Biochemist: The target is methyltransferase type 12 from Staphylococcus: MFEKWAERYDETVFNTGNNNEYEDVFDGYATMLEGVVALSSGRVLEIGAGTGNLTQRLIHQNLEVTAIDPSEDMRAIAHQKEGLHVLEGHFLDVPVHTHFDTIVSTFAFHHLNHDSKREALTYLKSFLTEAGHIILVDTMFESEADKARMIKLYSDKGYMNLVEDLETEYYPFKDELNDIVESVGGKAEFERLNTFAWRVRVTF

The starting minibinder is: MSEEELAERLLKLIRAMRRFARRRFGDDGESHVELELFFVRDGDSVIVFFVVINEDTGERVPRAIGYFTEEEARLLQRLFDEEQ

Predicted complex (target, then binder):
Amino acid sequence: MFEKWAERYDETVFNTGNNNEYEDVFDGYATMLEGVVALSSGRVLEIGAGTGNLTQRLIHQNLEVTAIDPSEDMRAIAHQKEGLHVLEGHFLDVPVHTHFDTIVSTFAFHHLNHDSKREALTYLKSFLTEAGHIILVDTMFESEADKARMIKLYSDKGYMNLVEDLETEYYPFKDELNDIVESVGGKAEFERLNTFAWRVRVTF
Amino acid sequence: MSEEELAERLLKLIRAMRRFARRRFGDDGESHVELELFFVRDGDSVIVFFVVINEDTGERVPRAIGYFTEEEARLLQRLFDEEQ
Repeated sequence: MFEKWAERYDETVFNTGNNNEYEDVFDGYATMLEGVVALSSGRVLEIGAGTGNLTQRLIHQNLEVTAIDPSEDMRAIAHQKEGLHVLEGHFLDVPVHTHFDTIVSTFAFHHLNHDSKREALTYLKSFLTEAGHIILVDTMFESEADKARMIKLYSDKGYMNLVEDLETEYYPFKDELNDIVESVGGKAEFERLNTFAWRVRVTF
Repeated sequence: MSEEELAERLLKLIRAMRRFARRRFGDDGESHVELELFFVRDGDSVIVFFVVINEDTGERVPRAIGYFTEEEARLLQRLFDEEQ
């Protein structure tokens, strides 16, 4: 019984069949989180903490973290991790009255539409200390050509669910996000982390 | 932590994932919602994530859960399969 379960576990863990369309989406996930932690200092606001993967790493580095997420189910999952306490909140509703040296968000900001992204950055700017910055890690396209290239790449691999996501989900273009940041008086530095994910550091 | 305490925590995790899935796509989502569990090796640890799938629209919502030991991941997979 245990031997058969262990054999199935190994197949599941490697999950190398056609059904693991999302492996490239999470390529370098640990490195992405470590990169955000390395750029974080002082008092940290984490928006969209989800299940607390980044939150846990920030706390392990002895950073003072206020973590928020709108989903009670995600907060419940996060609270199973030792020492985590995630408050209810989101990009437009920060439930504390203090200033932060670093504001971070991973894989949550792209859900906001164009106007909401501008509104969120304006709102969050008021929560930053003088030398504070915002660090976003999220999915975006560099250009229309980049989007077309990615769609062809995964179509050629037969990853049709991922292709549909790329065609139908709202993901910003780099220039669009740059324009939004500039419109609120900020500067954005972009770094591509994998095929899908970028890190954006916003300063004012 | 005993194996029994770990199993209780993992069952709560699975139930929270199912609640998230139902709320993401509506009240009666079990007939229209699929939940898939995936593992990726990262050194000595295993990254666990799940994907919530709306089978009516094809929309997929991936969520990373966290890092587990191989033993924890094996127990999570077993409990997940038994709960389905």

Structural biologist: All structures and binding effects here are computed rather than measured, so they may be mistaken.

Biochemist: Are the binder substitutions R19→Q, F20→L and A64→R bad news for binding?

Structural biologist: In helix 1, R19 forms a salt bridge with target D73, and F20 rests on target D73 and M74. On strand 3, A64 meets target Y29, T51 and N53. Yes, predicted binding suffers badly, so the start remains our reference, the best design so far. No reliable pose emerges; arginine may be too bulky for alanine's place.

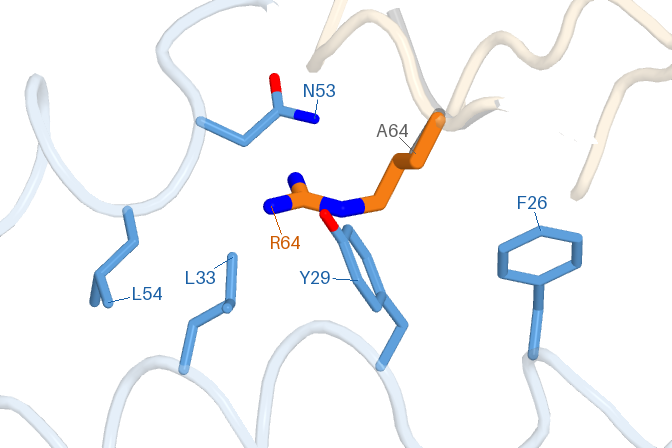
A64→R is overlaid on the earlier pose near target Y29 and N53, with the old side chain gray, the new orange and target residues blue. Dashes in these pictures mark polar contacts in a single prediction; only those that persist from model to model count as bonds in the text.

Biochemist: How does a design with I53→V, I65→S and Q77→K fare against the reference?

Structural biologist: Only I65, on strand 3, has steady contacts: backbone hydrogen bonds with target T51 and K81. The design is predicted to fare far worse, with no dependable placement. Serine can make those bonds too, but may support the strand less well.

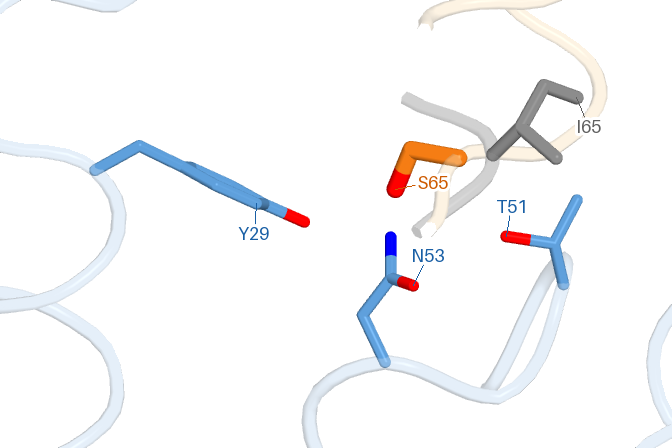
I65→S is overlaid on the earlier pose beside target Y29, T51 and N53.

Biochemist: How does binding shift, if at all, with L13→I?

Structural biologist: L13, in helix 1, lies against target I77. Predicted binding shifts upward, making this the reference. Isoleucine keeps that contact, while binder M17 reaches target M74 and I77, and binder F20 adds a backbone hydrogen bond with target D73. The different branching probably seats the helix more snugly.

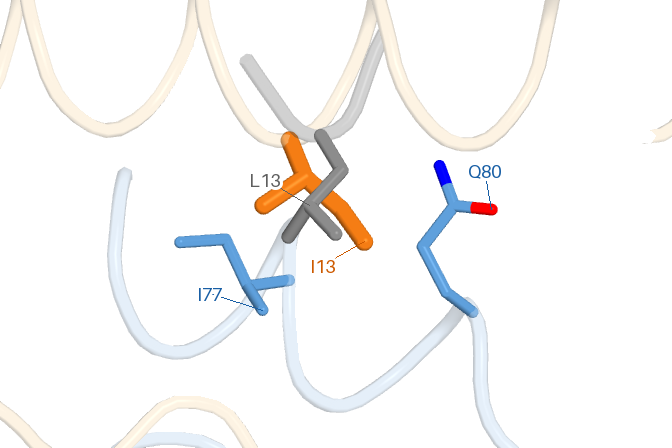
L13→I is shown with target I77 and Q80.

Biochemist: Do R9→M, R23→K and F38→M spell trouble?

Structural biologist: In helix 1, R9 hydrogen-bonds to target Q80 and R23 pairs with target E72 and D73. On strand 1, F38 touches target N19 and N20. Yes, computed binding drops sharply. The pose is uncertain, and I can't single out a culprit.

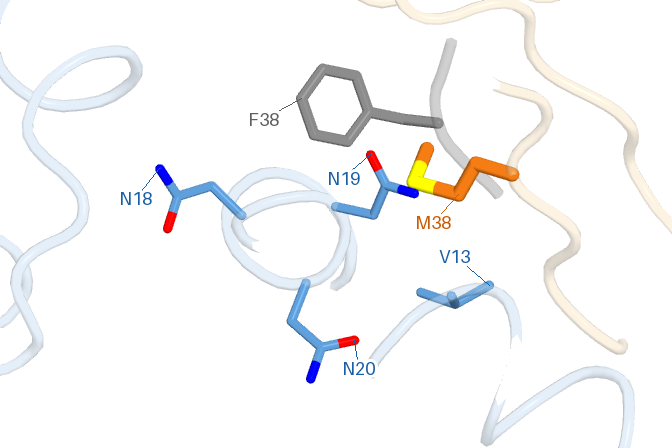
F38→M appears beside target N19 and N20.

Biochemist: How does the binder fare with R9→Q, R19→M and V40→S?

Structural biologist: R9 bonds to target Q80 and R19 to target D73; V40, on strand 1, has no steady partner. It fares far worse in the prediction. The new residues only graze target Q80, D73 and E23, respectively. Binder R63 gains a hydrogen bond to target H111, but binder I65 leaves target I77. Losing both arginine anchors probably outweighs the gain.

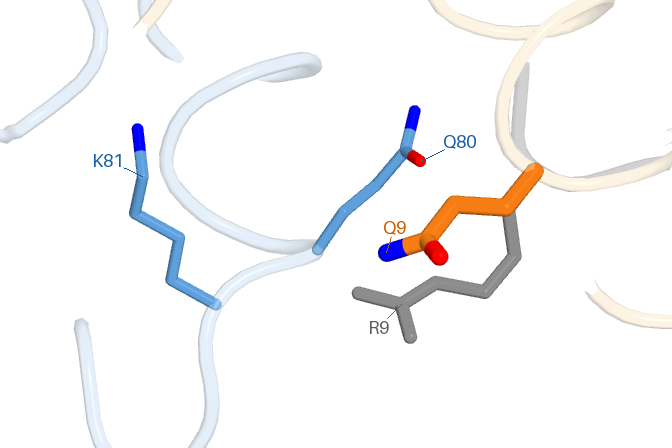
R9→Q is shown with target Q80 and K81.

Biochemist: Does binding move with A16→K, F20→Y and R60→A?

Structural biologist: In helix 1, A16 touches target I77, and F20 covers target S71, D73 and M74. On strand 3, R60 hydrogen-bonds to target N161. Predicted binding moves steeply downward. Without a trustworthy pose, crowding along helix 1 is only a guess.

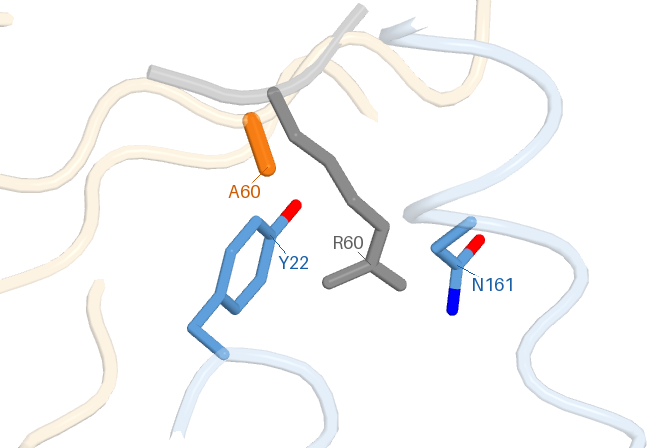
R60→A is overlaid on the earlier pose near target Y22 and N161.

Biochemist: Are R60→I and R63→E bad news?

Structural biologist: These strand 3 arginines contact target N161 and M74, respectively. No, the prediction is about neutral, and the reference stays. I60 lies against target Y22, N161 and D165, while E63 still meets target M74. The pose shifts, trading contacts elsewhere, but neither positive charge appears essential.

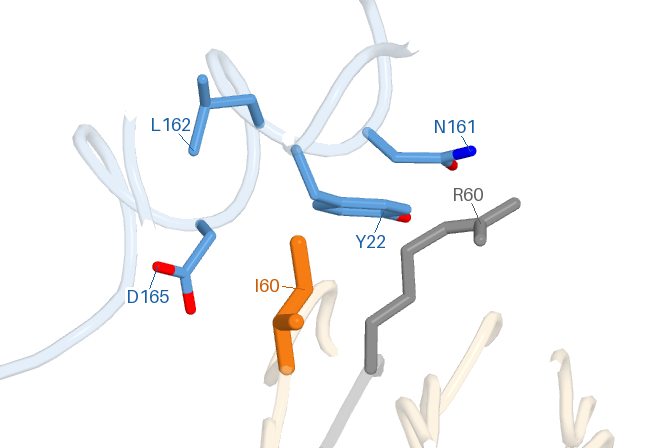
R60→I appears among target Y22, N161 and D165.

Biochemist: How do A16→N, F20→V and R24→K fare together?

Structural biologist: All sit in helix 1: A16 against target I77, F20 against target S71, D73 and M74, and R24 without a steady contact. They are predicted to fare much worse, leaving the placement unclear. A polar asparagine and a smaller valine may spoil the hydrophobic fit.

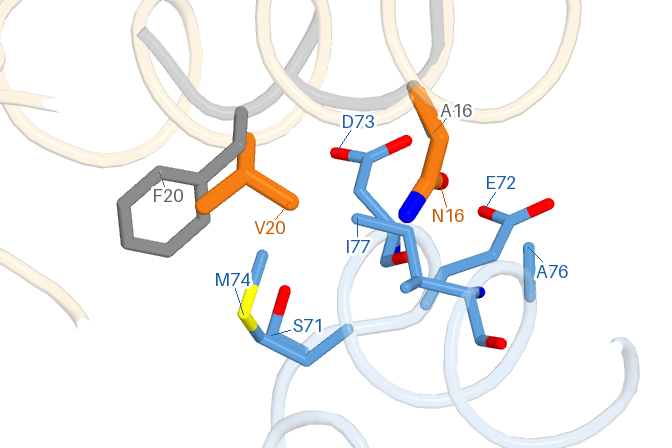
F20→V and A16→N are overlaid on the earlier pose near target D73, M74 and I77.

Biochemist: What shift, if any, follows F38→Q, D42→V and R74→Y?

Structural biologist: On strand 1, F38 rests on target N19 and N20, and D42 brushes target A30. In helix 2, R74 grazes target D10. Modelled binding shifts far downward, with no convincing pose. Losing the ring against the target's loop could contribute.

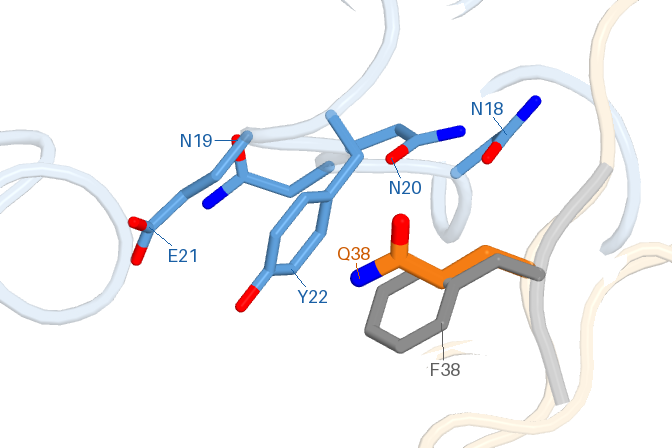
F38→Q is overlaid on the earlier pose beside target N19 and N20.

Biochemist: Do I13→A, F49→A and R74→Q hurt binding?

Structural biologist: I13 touches target I77, F49 on strand 2 meets target F26, and R74 just reaches target D10. Yes, predicted binding suffers greatly. No pose is reliable, but the two alanines plausibly leave hydrophobic gaps.

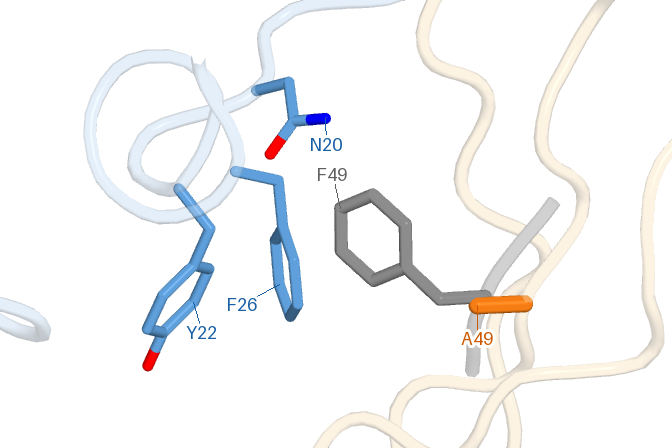
F49→A is overlaid on the earlier pose near target N20, Y22 and F26.

Biochemist: How does the design with F49→W and A73→S compare?

Structural biologist: F49 lies against target F26, and A73, in helix 2, against target F14. It fares far worse in the prediction, and its position is unresolved. Tryptophan may be too large, or serine too polar beside an aromatic ring.

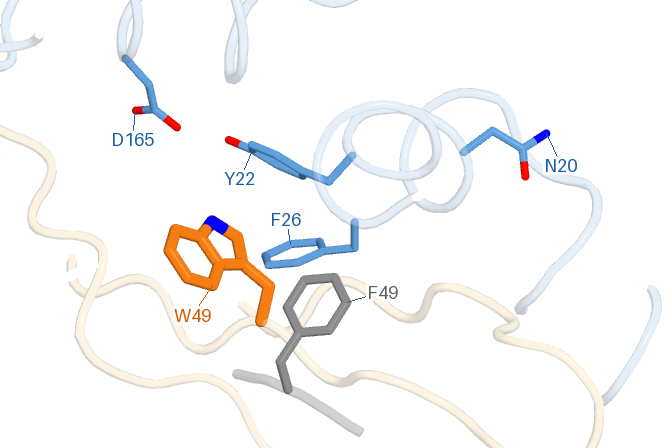
F49→W is shown with target N20, Y22 and F26.

Biochemist: Does K12→R shift binding?

Structural biologist: K12, in helix 1, skims target Q80. Predicted binding hardly shifts, so the reference keeps lysine. Arginine makes the same marginal contact with the same charge, which probably explains it.

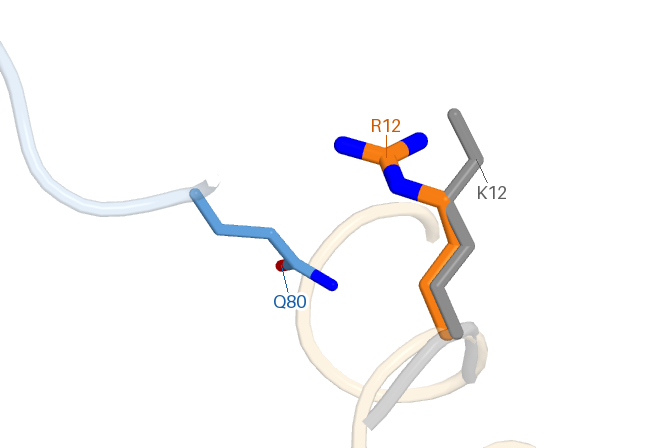
K12→R appears beside target Q80.

Biochemist: Is combining R9→K, R19→N and F49→H bad news?

Structural biologist: The original residues engage target Q80, D73 and F26, respectively. Yes, binding is expected to suffer severely. There is no firm pose to interpret, though asparagine cannot keep a salt bridge and histidine is less hydrophobic than phenylalanine.

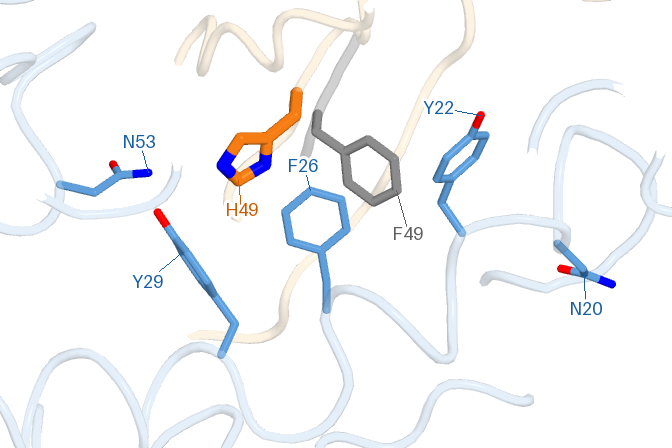
F49→H is shown among target N20, Y22 and F26.

Biochemist: How do D42→E and A64→P fare?

Structural biologist: D42 brushes target A30, while A64 touches target Y29 and shares a backbone hydrogen bond with target T51. They are predicted to fare worse. E42 grazes target Y29 and A30; P64 keeps alanine's contacts and adds target F26. Those contacts don't explain the decline, though proline may strain the strand.

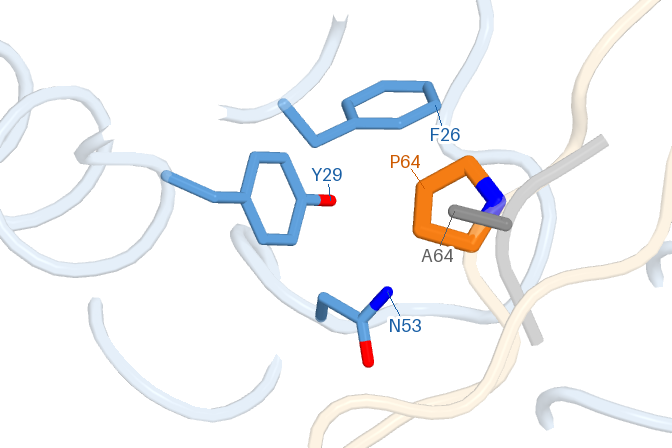
A64→P appears with target F26, Y29 and N53.

Biochemist: How does binding respond to R23→Q, D42→H and I47→V?

Structural biologist: R23 forms salt bridges with target E72 and D73, D42 skims target A30, and I47, on strand 2, meets target Y29. Computed binding shifts sharply downward. The placement is uncertain, but removing a positive charge beside two acids is a plausible cost.

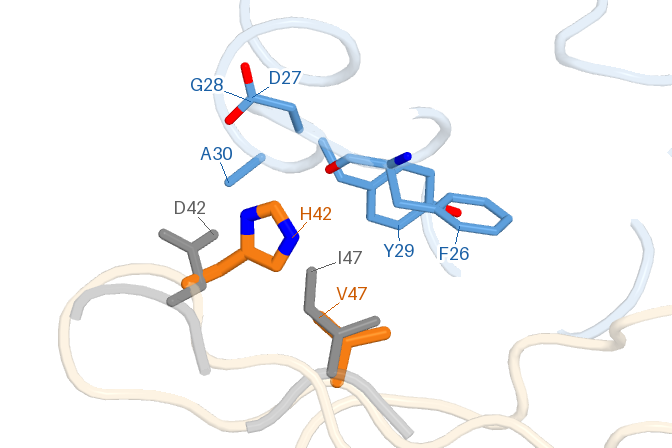
D42→H and I47→V are overlaid on the earlier pose near target F26, Y29 and A30.

Biochemist: Are F49→Y and Q77→K bad news for binding?

Structural biologist: F49 rests on target F26; Q77, in helix 2, has no steady partner. No, good news: predicted binding rises, and this becomes the reference. Y49 keeps target F26 and now lies against target N20 and Y22, hydrogen-bonding to the former and to the latter's backbone. K77 touches target V13, and binder V40 and I47 gain target E23 and F26, respectively.

Tyrosine seems to preserve the ring's fit while offering the target's loop a hydroxyl, a combination that alanine, tryptophan and histidine lack. Still, neither substitution is tested alone.

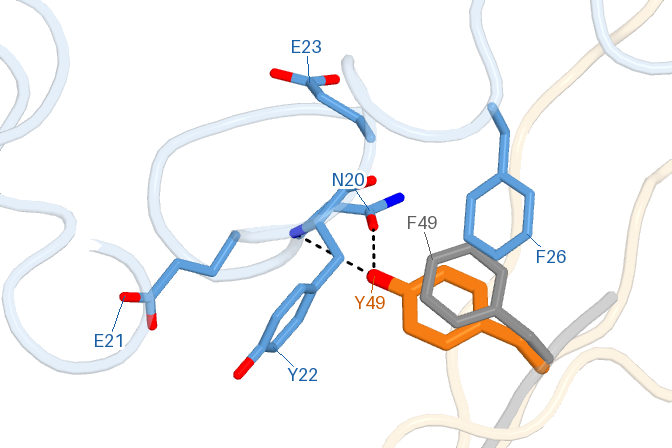
F49→Y is shown with target N20, Y22 and F26.

Biochemist: How do R9→K and R19→A fare against that reference?

Structural biologist: R9 makes backbone hydrogen bonds with target Q80, and R19 pairs with target D73. They fare worse in the prediction. K9 touches target Q80 without those bonds, and A19 scarcely reaches target D73. An unfavorable approach between binder E59 and target E169 also disappears, but apparently cannot offset the losses.

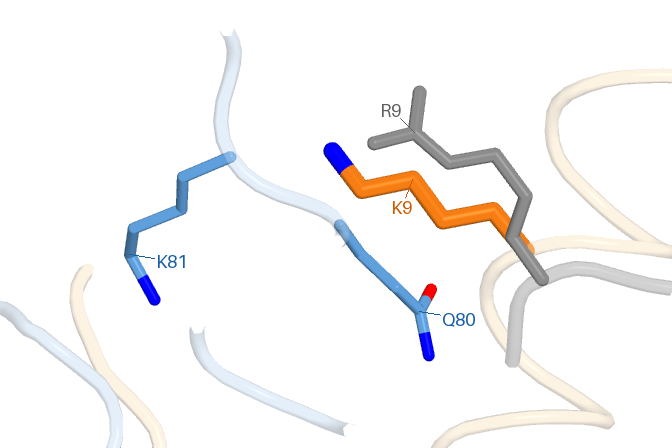
R9→K appears beside target Q80 and K81.

Biochemist: How does binding shift, if at all, with R23→K, E59→R and Y67→F?

Structural biologist: R23 pairs with target E72 and D73. On strand 3, E59 sits near the similarly charged target E169, and Y67 touches target Y29 and A30, hydrogen-bonding to the latter's backbone. Predicted binding shifts upward, giving a new reference.

K23 keeps both salt bridges, R59 forms one with target E169, and F67 spreads across target Y29, A30, L33, N53 and R57. Binder K12, A16 and F50 gain packing, while binder M17 loses its contacts and binder R9 a backbone hydrogen bond. Turning repulsion into attraction and settling a less polar ring probably help, though their shares can't be separated.

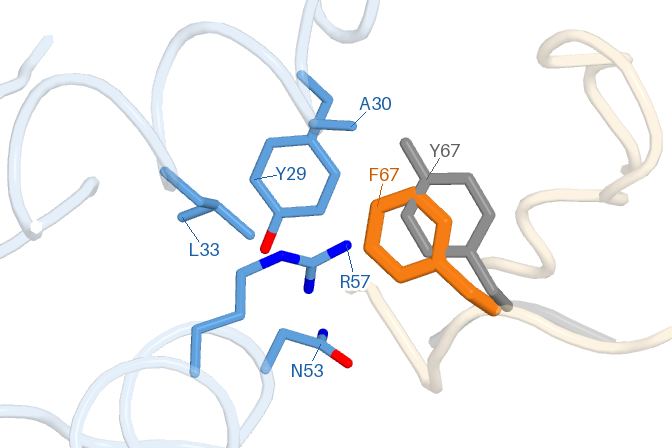
Y67→F is shown among target Y29, A30, L33, N53 and R57.

Biochemist: Which design is best overall?

Structural biologist: That one, with a confident modelled interface and far better predicted binding than the start. It carries L13→I, R23→K, F49→Y, E59→R, Y67→F and Q77→K: MSEEELAERLLKIIRAMRRFARKRFGDDGESHVELELFFVRDGDSVIVYFVVINEDTGRRVPRAIGFFTEEEARLLKRLFDEEQ

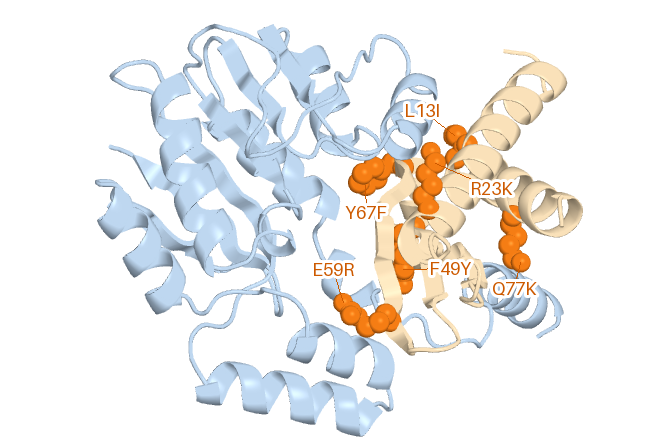
The final complex shows the target in pale blue and the binder in pale orange, with side chains that differ from the start as orange spheres.

Biochemist: What does this target want from a binder?

Structural biologist: Along binder helix 1, the predictions favor isoleucine at 13, a small alanine at 16 and phenylalanine at 20 over the patch around target M74 and I77. Positive residues flank them: arginine at 19 and lysine or arginine at 23 face the target's acidic E72 and D73 patch, and arginine at 9 meets target Q80.

On the binder's sheet, they favor tyrosine at 49 for target N20, Y22 and F26, phenylalanine at 38 by target N20, and isoleucine at 47 and phenylalanine at 67 around target Y29. Arginine at 59 complements target E169, while alanine at 64 and isoleucine at 65 hold backbone hydrogen bonds with target T51. Binder positions 12, 60 and 63 look more tolerant.

Most substitutions come in groups, so individual preferences are inferred. The predictions argue against neutralizing binder positions 19 or 23, shrinking the hydrophobic anchors, putting alanine, tryptophan or histidine at 49, or placing arginine or proline at 64.